The binder covered a long, largely hydrophobic helical surface of bacterial large ribosomal subunit protein uL10, together with a neighboring patch of helix, strand and loop. It was a 70-residue minibinder of two helices joined by a loop. All structures and binding effects described here came from computation, not experiment.

Target sequence: MASEKVLEAKKAKVVKLTEQLQSAVSCVFVDYKGITVEQDTKLRKELREAGVHYSVEKNTMLRFALHNIGMNDFDGILEGTTAVAISNDDQTAPARILGKFAETQDDKFNLKAGFVEGVAYDQAGVMALSKIPSKDVLLAQLVGSLQGPIQKLAATVKAVADSKSDDAA

Starting binder sequence: SKAARKARQLREIAEIKAEFDRHYAKYGSFAEILSPGQPELAAEIERLLSIPKGRFDALEDEGLRLVALP

In the starting model, both binder helices lay along target L138, L142, L146, P149, I150, L153 and V160, while residues near the binder's loop reached target Q91 and I132. Each round applied substitutions to the parent sequence, the best design at that point.

Round 1 tested Q38L/L59W. Binder Q38, in the loop, had rested against target Q91, and L59, in the second helix, against target L153 and A154. The predicted loss was large. The variant could not be placed reliably on the target. Tryptophan may have been too bulky for the close approach to target A154, although the loop substitution could also have contributed.

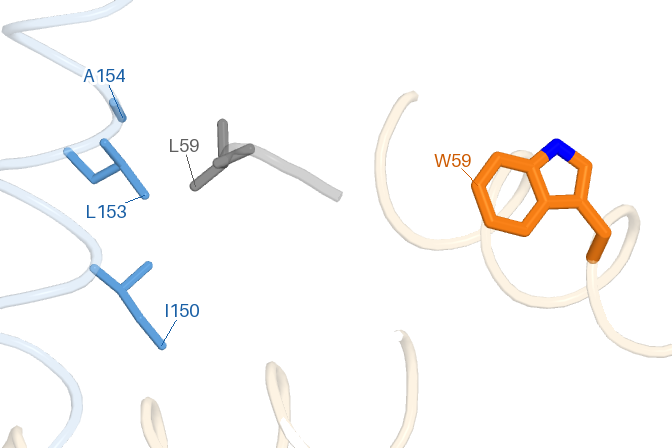
L59W overlaid on the parent pose near target I150, L153 and A154, with the old side chain gray, the new one orange and target residues blue. Each close-up shows one of several predicted models, with close polar atoms joined by dashes; the text follows the consensus of the predictions, so the two can differ.

Round 2 introduced F20S/L69I. In the first helix, binder F20 had covered target L146, P149 and I150, while L69 in the tail had made a backbone hydrogen bond to target K164. Predicted binding was much weaker, and no dependable arrangement emerged. Exchanging a broad aromatic ring for a small polar group seemed a likelier cause than the conservative tail substitution.

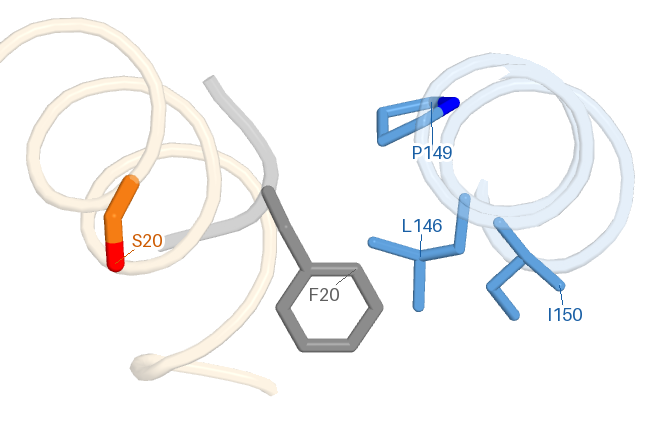
F20S overlaid on the parent pose beside target L146, P149 and I150.

In round 3, I13T/E19M/L49A altered both helices. Binder I13 had touched target L153, E19 had met target P149 and formed a salt bridge with target K152, and L49 had touched target L142. The variant came out far behind in the prediction, with its position unresolved. It shrank two hydrophobic side chains and removed a paired charge, any of which could have mattered.

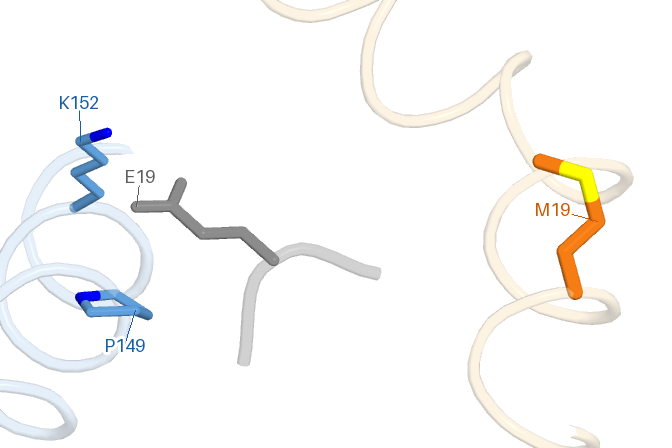
E19M overlaid on the parent pose beside target P149 and K152.

Round 4 combined H23R/F30Y/Q38D. Binder H23 had lain against target S145, F30 against target I132, P133 and L138, and Q38 against target Q91. Predicted affinity decreased sharply, and the model offered no trustworthy contacts. A long, charged arginine on the first helix or an acid in the loop may have fitted poorly, but this round could not separate them from the tyrosine.

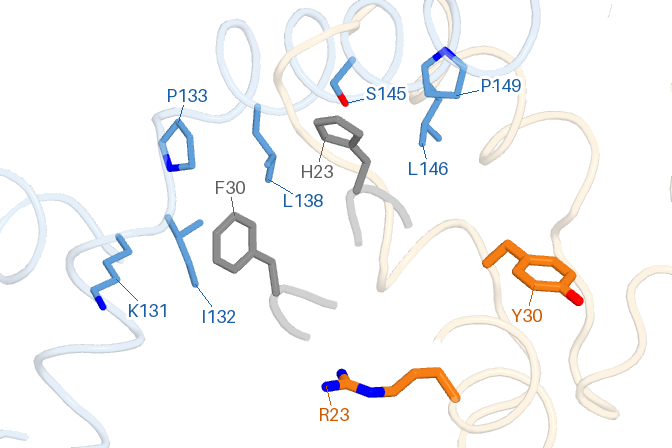
F30Y and H23R overlaid on the parent pose near target I132, P133, L138 and S145.

Round 5 made Y27F/L34I/E60K. Binder Y27 had contacted target L138, Q141 and L142, L34 had contacted target I132, and E60 had only grazed target L153. Predicted binding was essentially unchanged, and the parent sequence was kept. F27 retained the ring's contacts and added target S145, suggesting that the hydroxyl was dispensable. I34 lay loosely near target Y121, L129 and I132, and K60 stayed peripheral.

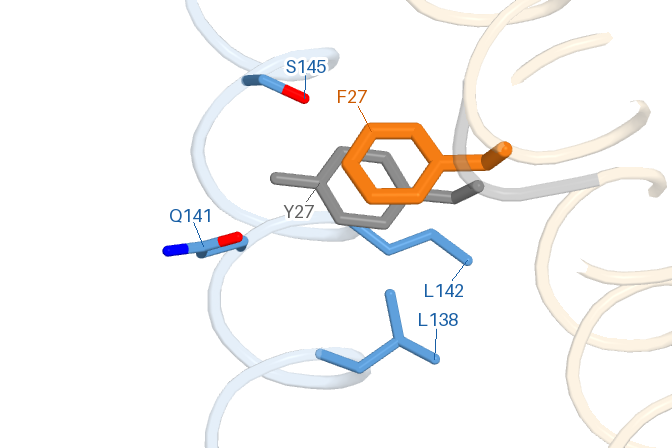
Y27F with target L138, Q141, L142 and S145.

Round 6 applied K6R/Y27K/E44K. Binder K6 had sat near the like charge of target K164, Y27 had covered target L138, Q141 and L142, and E44 had skirted target K135 and L139. The set was predicted to destabilize the complex severely, leaving no credible binding geometry. Lysine at position 27 probably could not replace an aromatic ring against the leucines, and K44 may have repelled target K135.

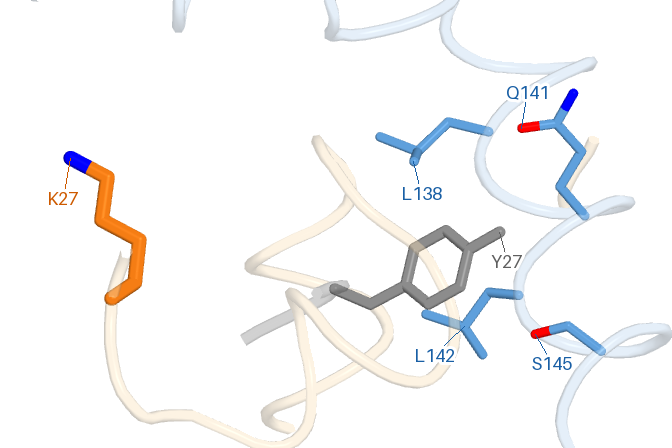
Y27K overlaid on the parent pose near target L138, Q141, L142 and S145.

Round 7 examined H23R/Q38D/E46L. Binder H23 and Q38 had touched target S145 and Q91, respectively, whereas E46 had no lasting partner. A large predicted loss followed, without a reliable placement. The recurrence of H23R/Q38D from round 4 cast suspicion on one or both, though neither was tested alone.

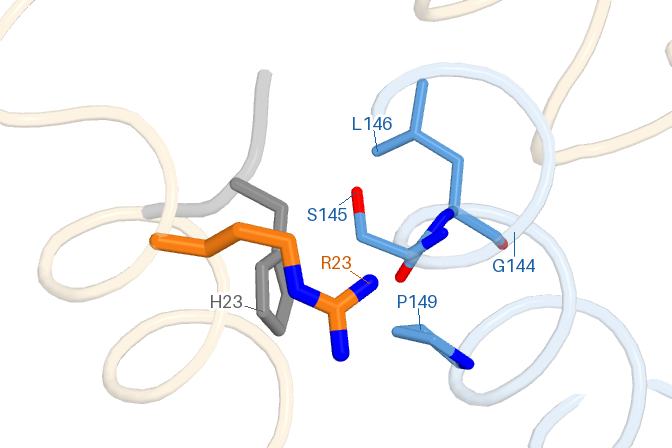
H23R overlaid on the parent pose near target G144, S145, L146 and P149.

Round 8 placed F30Y/P36K toward the end of the first helix. Binder F30 had rested on target I132, P133 and L138, and P36 had brushed target V119 and Y121. Predicted binding was stronger, and the variant became the parent sequence. Y30 preserved the ring's contacts, while K36 settled against target V119. Lysine's longer reach, the removal of proline's backbone constraint or the added hydroxyl could have helped. Tyrosine's acceptance here also pointed toward the other substitutions as the trouble in round 4.

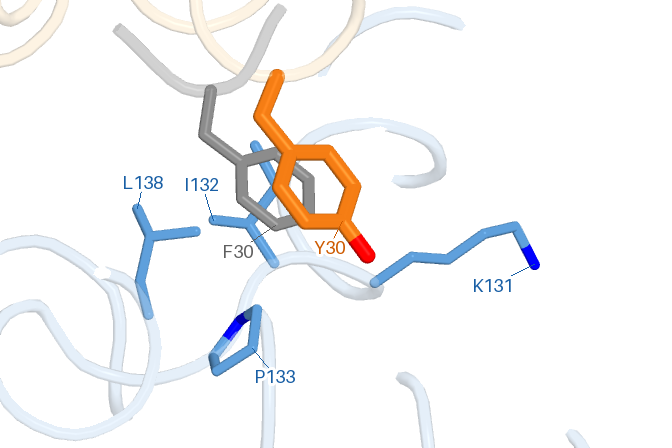
F30Y with target K131, I132, P133 and L138.

Round 9 tested I33V/Q38H/P52H. Binder I33 had contacted target A128 and I132, Q38 had met target Q91 and V116, and P52 had met target L146. Predicted affinity increased, and all three substitutions were carried forward. V33 added target L129 and a backbone hydrogen bond to target Y121, H38 kept target Q91, and H52 spanned target L146 and I150. Binder L41 and E44 gained contact with target L139, although E44 lost a salt bridge to target K135. The smaller valine may have allowed a closer backbone approach, and replacing proline may have regularized the second helix.

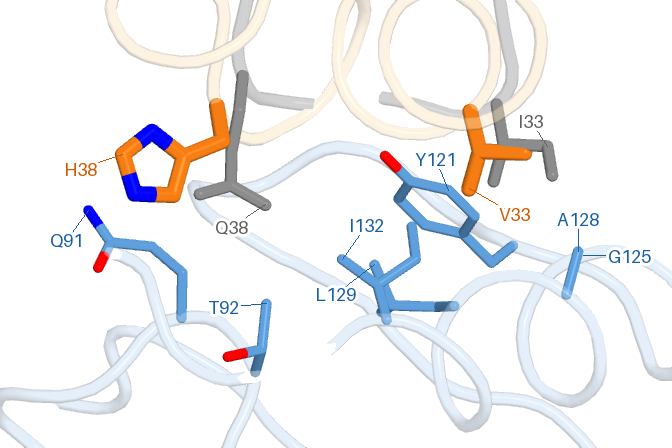
I33V and Q38H with target Q91, Y121, A128, L129 and I132.

Round 10 introduced R5P/I45T/R55E. Binder R5 had touched target S163 and paired with target D167, but also lay near the positive target K164. Binder I45 had contacted target L138 and L142, and R55 had contacted target I150. The variant came out ahead in the prediction and became the parent sequence. P5 had no persistent contact, T45 and E55 made only glancing ones, and binder L48 gained target L139. Relief of charge repulsion was possible, but these mostly diminished contacts did not explain the gain.

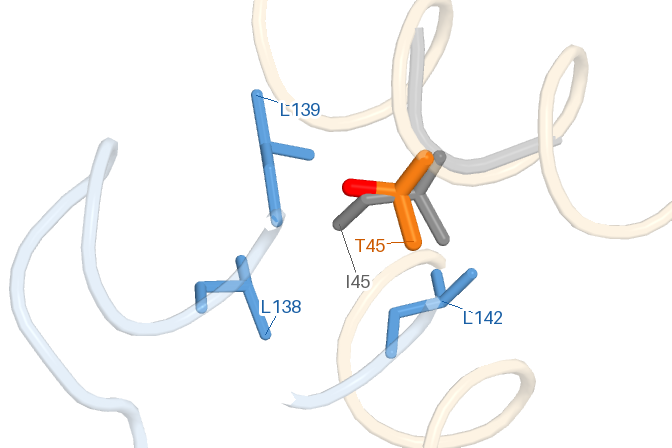
I45T with target L138, L139 and L142.

In round 11, the substitutions were L49R/L69E. Binder L49 had rested on target L142, and L69 had both lain against target K164 and made a backbone hydrogen bond to it. Predicted binding was far weaker. R49 only skimmed target L142 and L146, while E69 kept the hydrogen bond without the packing. Binder Q9 and V67 lost hydrogen bonds, although L66 gained one. A charge at position 49 probably suited the target's leucines poorly, and the tail may have added to the cost.

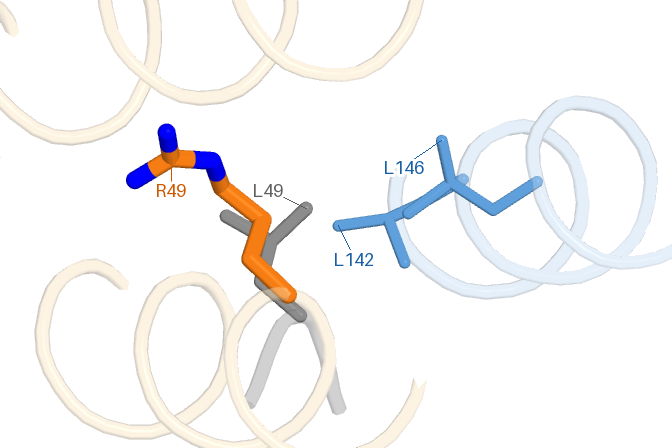
L49R with target L142 and L146.

Round 12 combined I16L/Y30D/H38L. Binder I16 had contacted target P149, K152 and L153, Y30 had covered target K131, I132, P133 and L138, and H38 had touched target Q91. The result was a large predicted loss. None of the new residues held a stable contact, and the salt bridge from binder E19 to target K152 disappeared. Putting aspartate in place of a ring on a mostly nonpolar patch was the most plausible cause, though it was not isolated.

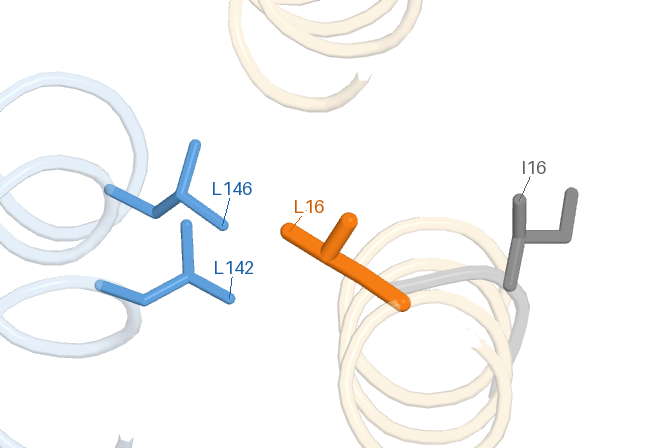
I16L near target L142 and L146, with the parent binder overlaid on the variant's pose.

Round 13 made I16G/K36P/H38M. Binder I16 had lain against target P149, K152 and L153, K36 against target V119, and H38 against target Q91. The variant was about level in the prediction and was not adopted. G16 scarcely reached target P149, but P36 met target Y121 and M38 spread across target Q91, T92 and V116. Added packing around the loop may have offset losses along the first helix.

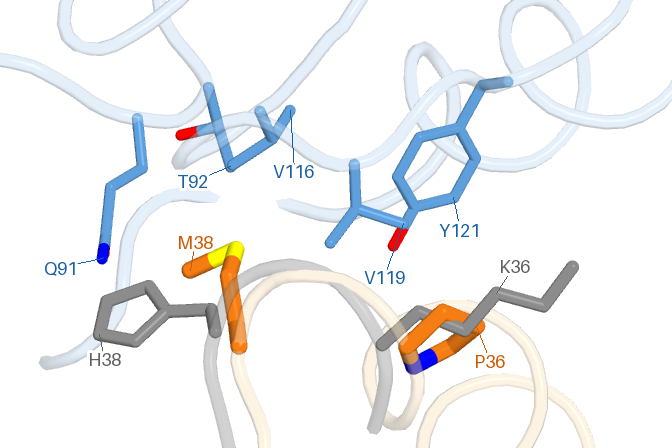
H38M and K36P with target Q91, T92, V116, V119 and Y121.

Round 14 applied I16F/V33F. Binder I16 had faced target P149, K152 and L153, while V33 had nestled against target A128, L129 and I132, with a backbone hydrogen bond to target Y121. Predicted affinity decreased steeply, and the binder's location became uncertain. Crowding by one or both rings seemed likely, since smaller residues had been accommodated at each position.

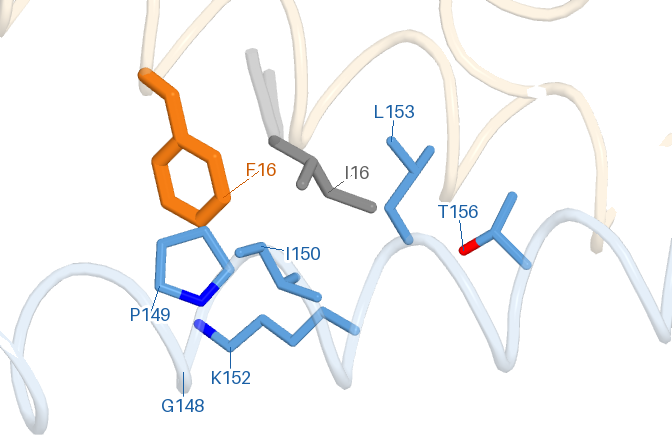
I16F overlaid on the parent pose near target P149, K152, L153 and T156.

Round 15 examined H23N/V67E. Binder H23 had touched target S145, and V67 had contacted target V160 and made a backbone hydrogen bond to target K164. There was no appreciable predicted gain or loss, so the parent sequence stood. N23 added a hydrogen bond to the backbone of target S145, whereas E67 kept target V160 but lost the bond to target K164. These and other shifts in contact appeared to cancel.

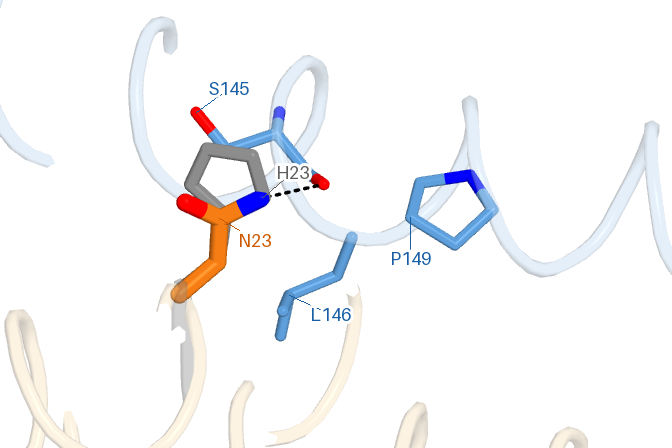
H23N with target S145, L146 and P149.

Round 16 tested H23Q/L34Q/V67W. Binder H23 had met target S145, L34 had met target I132, and V67 had engaged target V160 and K164. Together the substitutions were predicted to destabilize the complex greatly. Q23 still touched target S145, but Q34 left target I132, and W67 retained only the backbone bond. Binder V33 also lost its bond to target Y121, and E19 its salt bridge. A polar residue at position 34 or a bulky one at 67 may have unseated the binder.

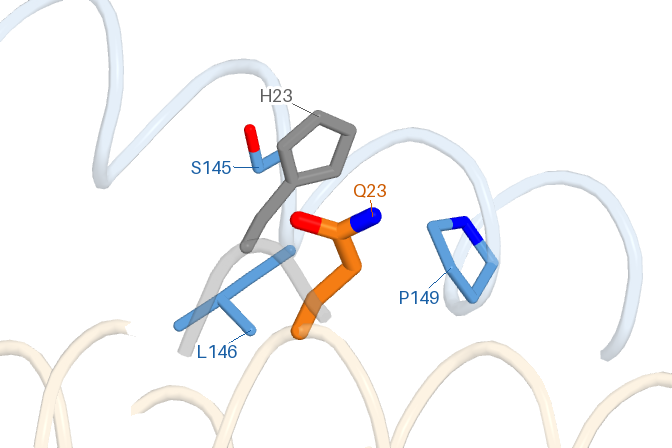
H23Q with target S145, L146 and P149.

Round 17 introduced K2V/Y30H/G37P. Binder K2 had no consistent partner, Y30 had covered target K131, I132, P133 and L138, and G37 had made a backbone hydrogen bond to target Y121. The variant fell far behind in the prediction and had no well-defined placement. Proline, which is rigid and lacks a backbone amide hydrogen, may have disrupted that bond, while histidine offered a smaller, more polar ring.

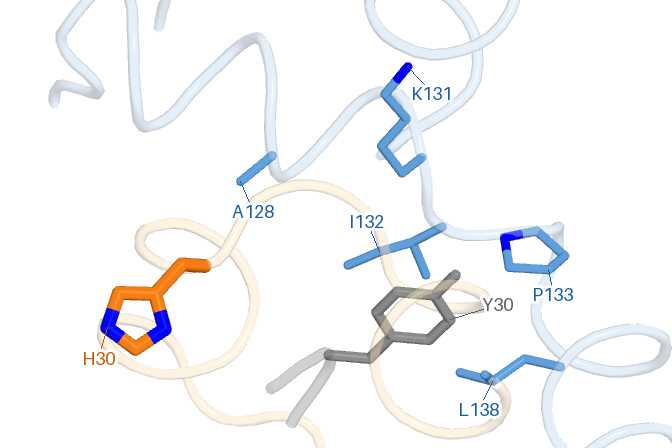
Y30H overlaid on the parent pose near target K131, I132, P133 and L138.

The best design was the product of round 10, carrying R5P/F30Y/I33V/P36K/Q38H/I45T/P52H/R55E. Its interface was modelled with confidence, and its predicted binding was much stronger than that of the starting design.

Final binder sequence: SKAAPKARQLREIAEIKAEFDRHYAKYGSYAEVLSKGHPELAAETERLLSIHKGEFDALEDEGLRLVALP

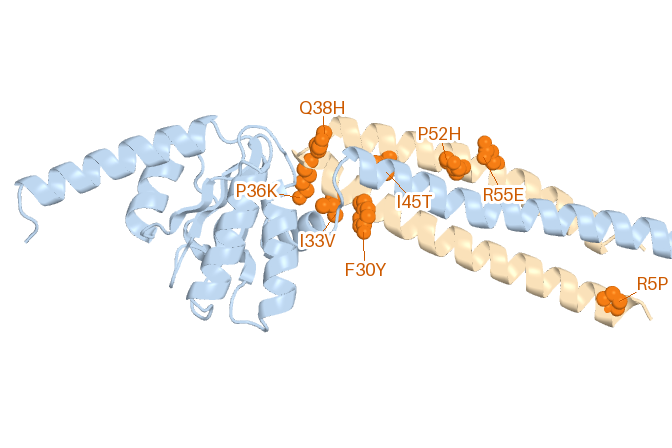
The final complex, with the target pale blue, the binder pale orange and side chains that differ from the start as orange spheres.

Because substitutions always came in groups, preferences at single positions remained inferences. The predictions favored continuous hydrophobic cover of the target surface from L138 to V160, supplied by aromatic rings at binder positions 20, 27 and 56 and aliphatic side chains at 13, 41, 48, 49 and 59. Around target I132, they favored tyrosine or phenylalanine at binder position 30, a compact aliphatic residue at 33 and leucine or isoleucine at 34. The best model also had histidine at binder positions 38 and 52, backbone hydrogen bonds from V33 and G37 to target Y121 and from V67 and L69 to target K164, and a salt bridge from E19 to target K152. Histidine or asparagine suited binder position 23.

The predictions disfavored variants that put charge at binder positions 27, 30 or 49, removed hydrophobic bulk at 20 or 49, or made 34 polar. The same held for those with large rings at 16, 33, 59 or 67, proline at 37, or H23R together with Q38D.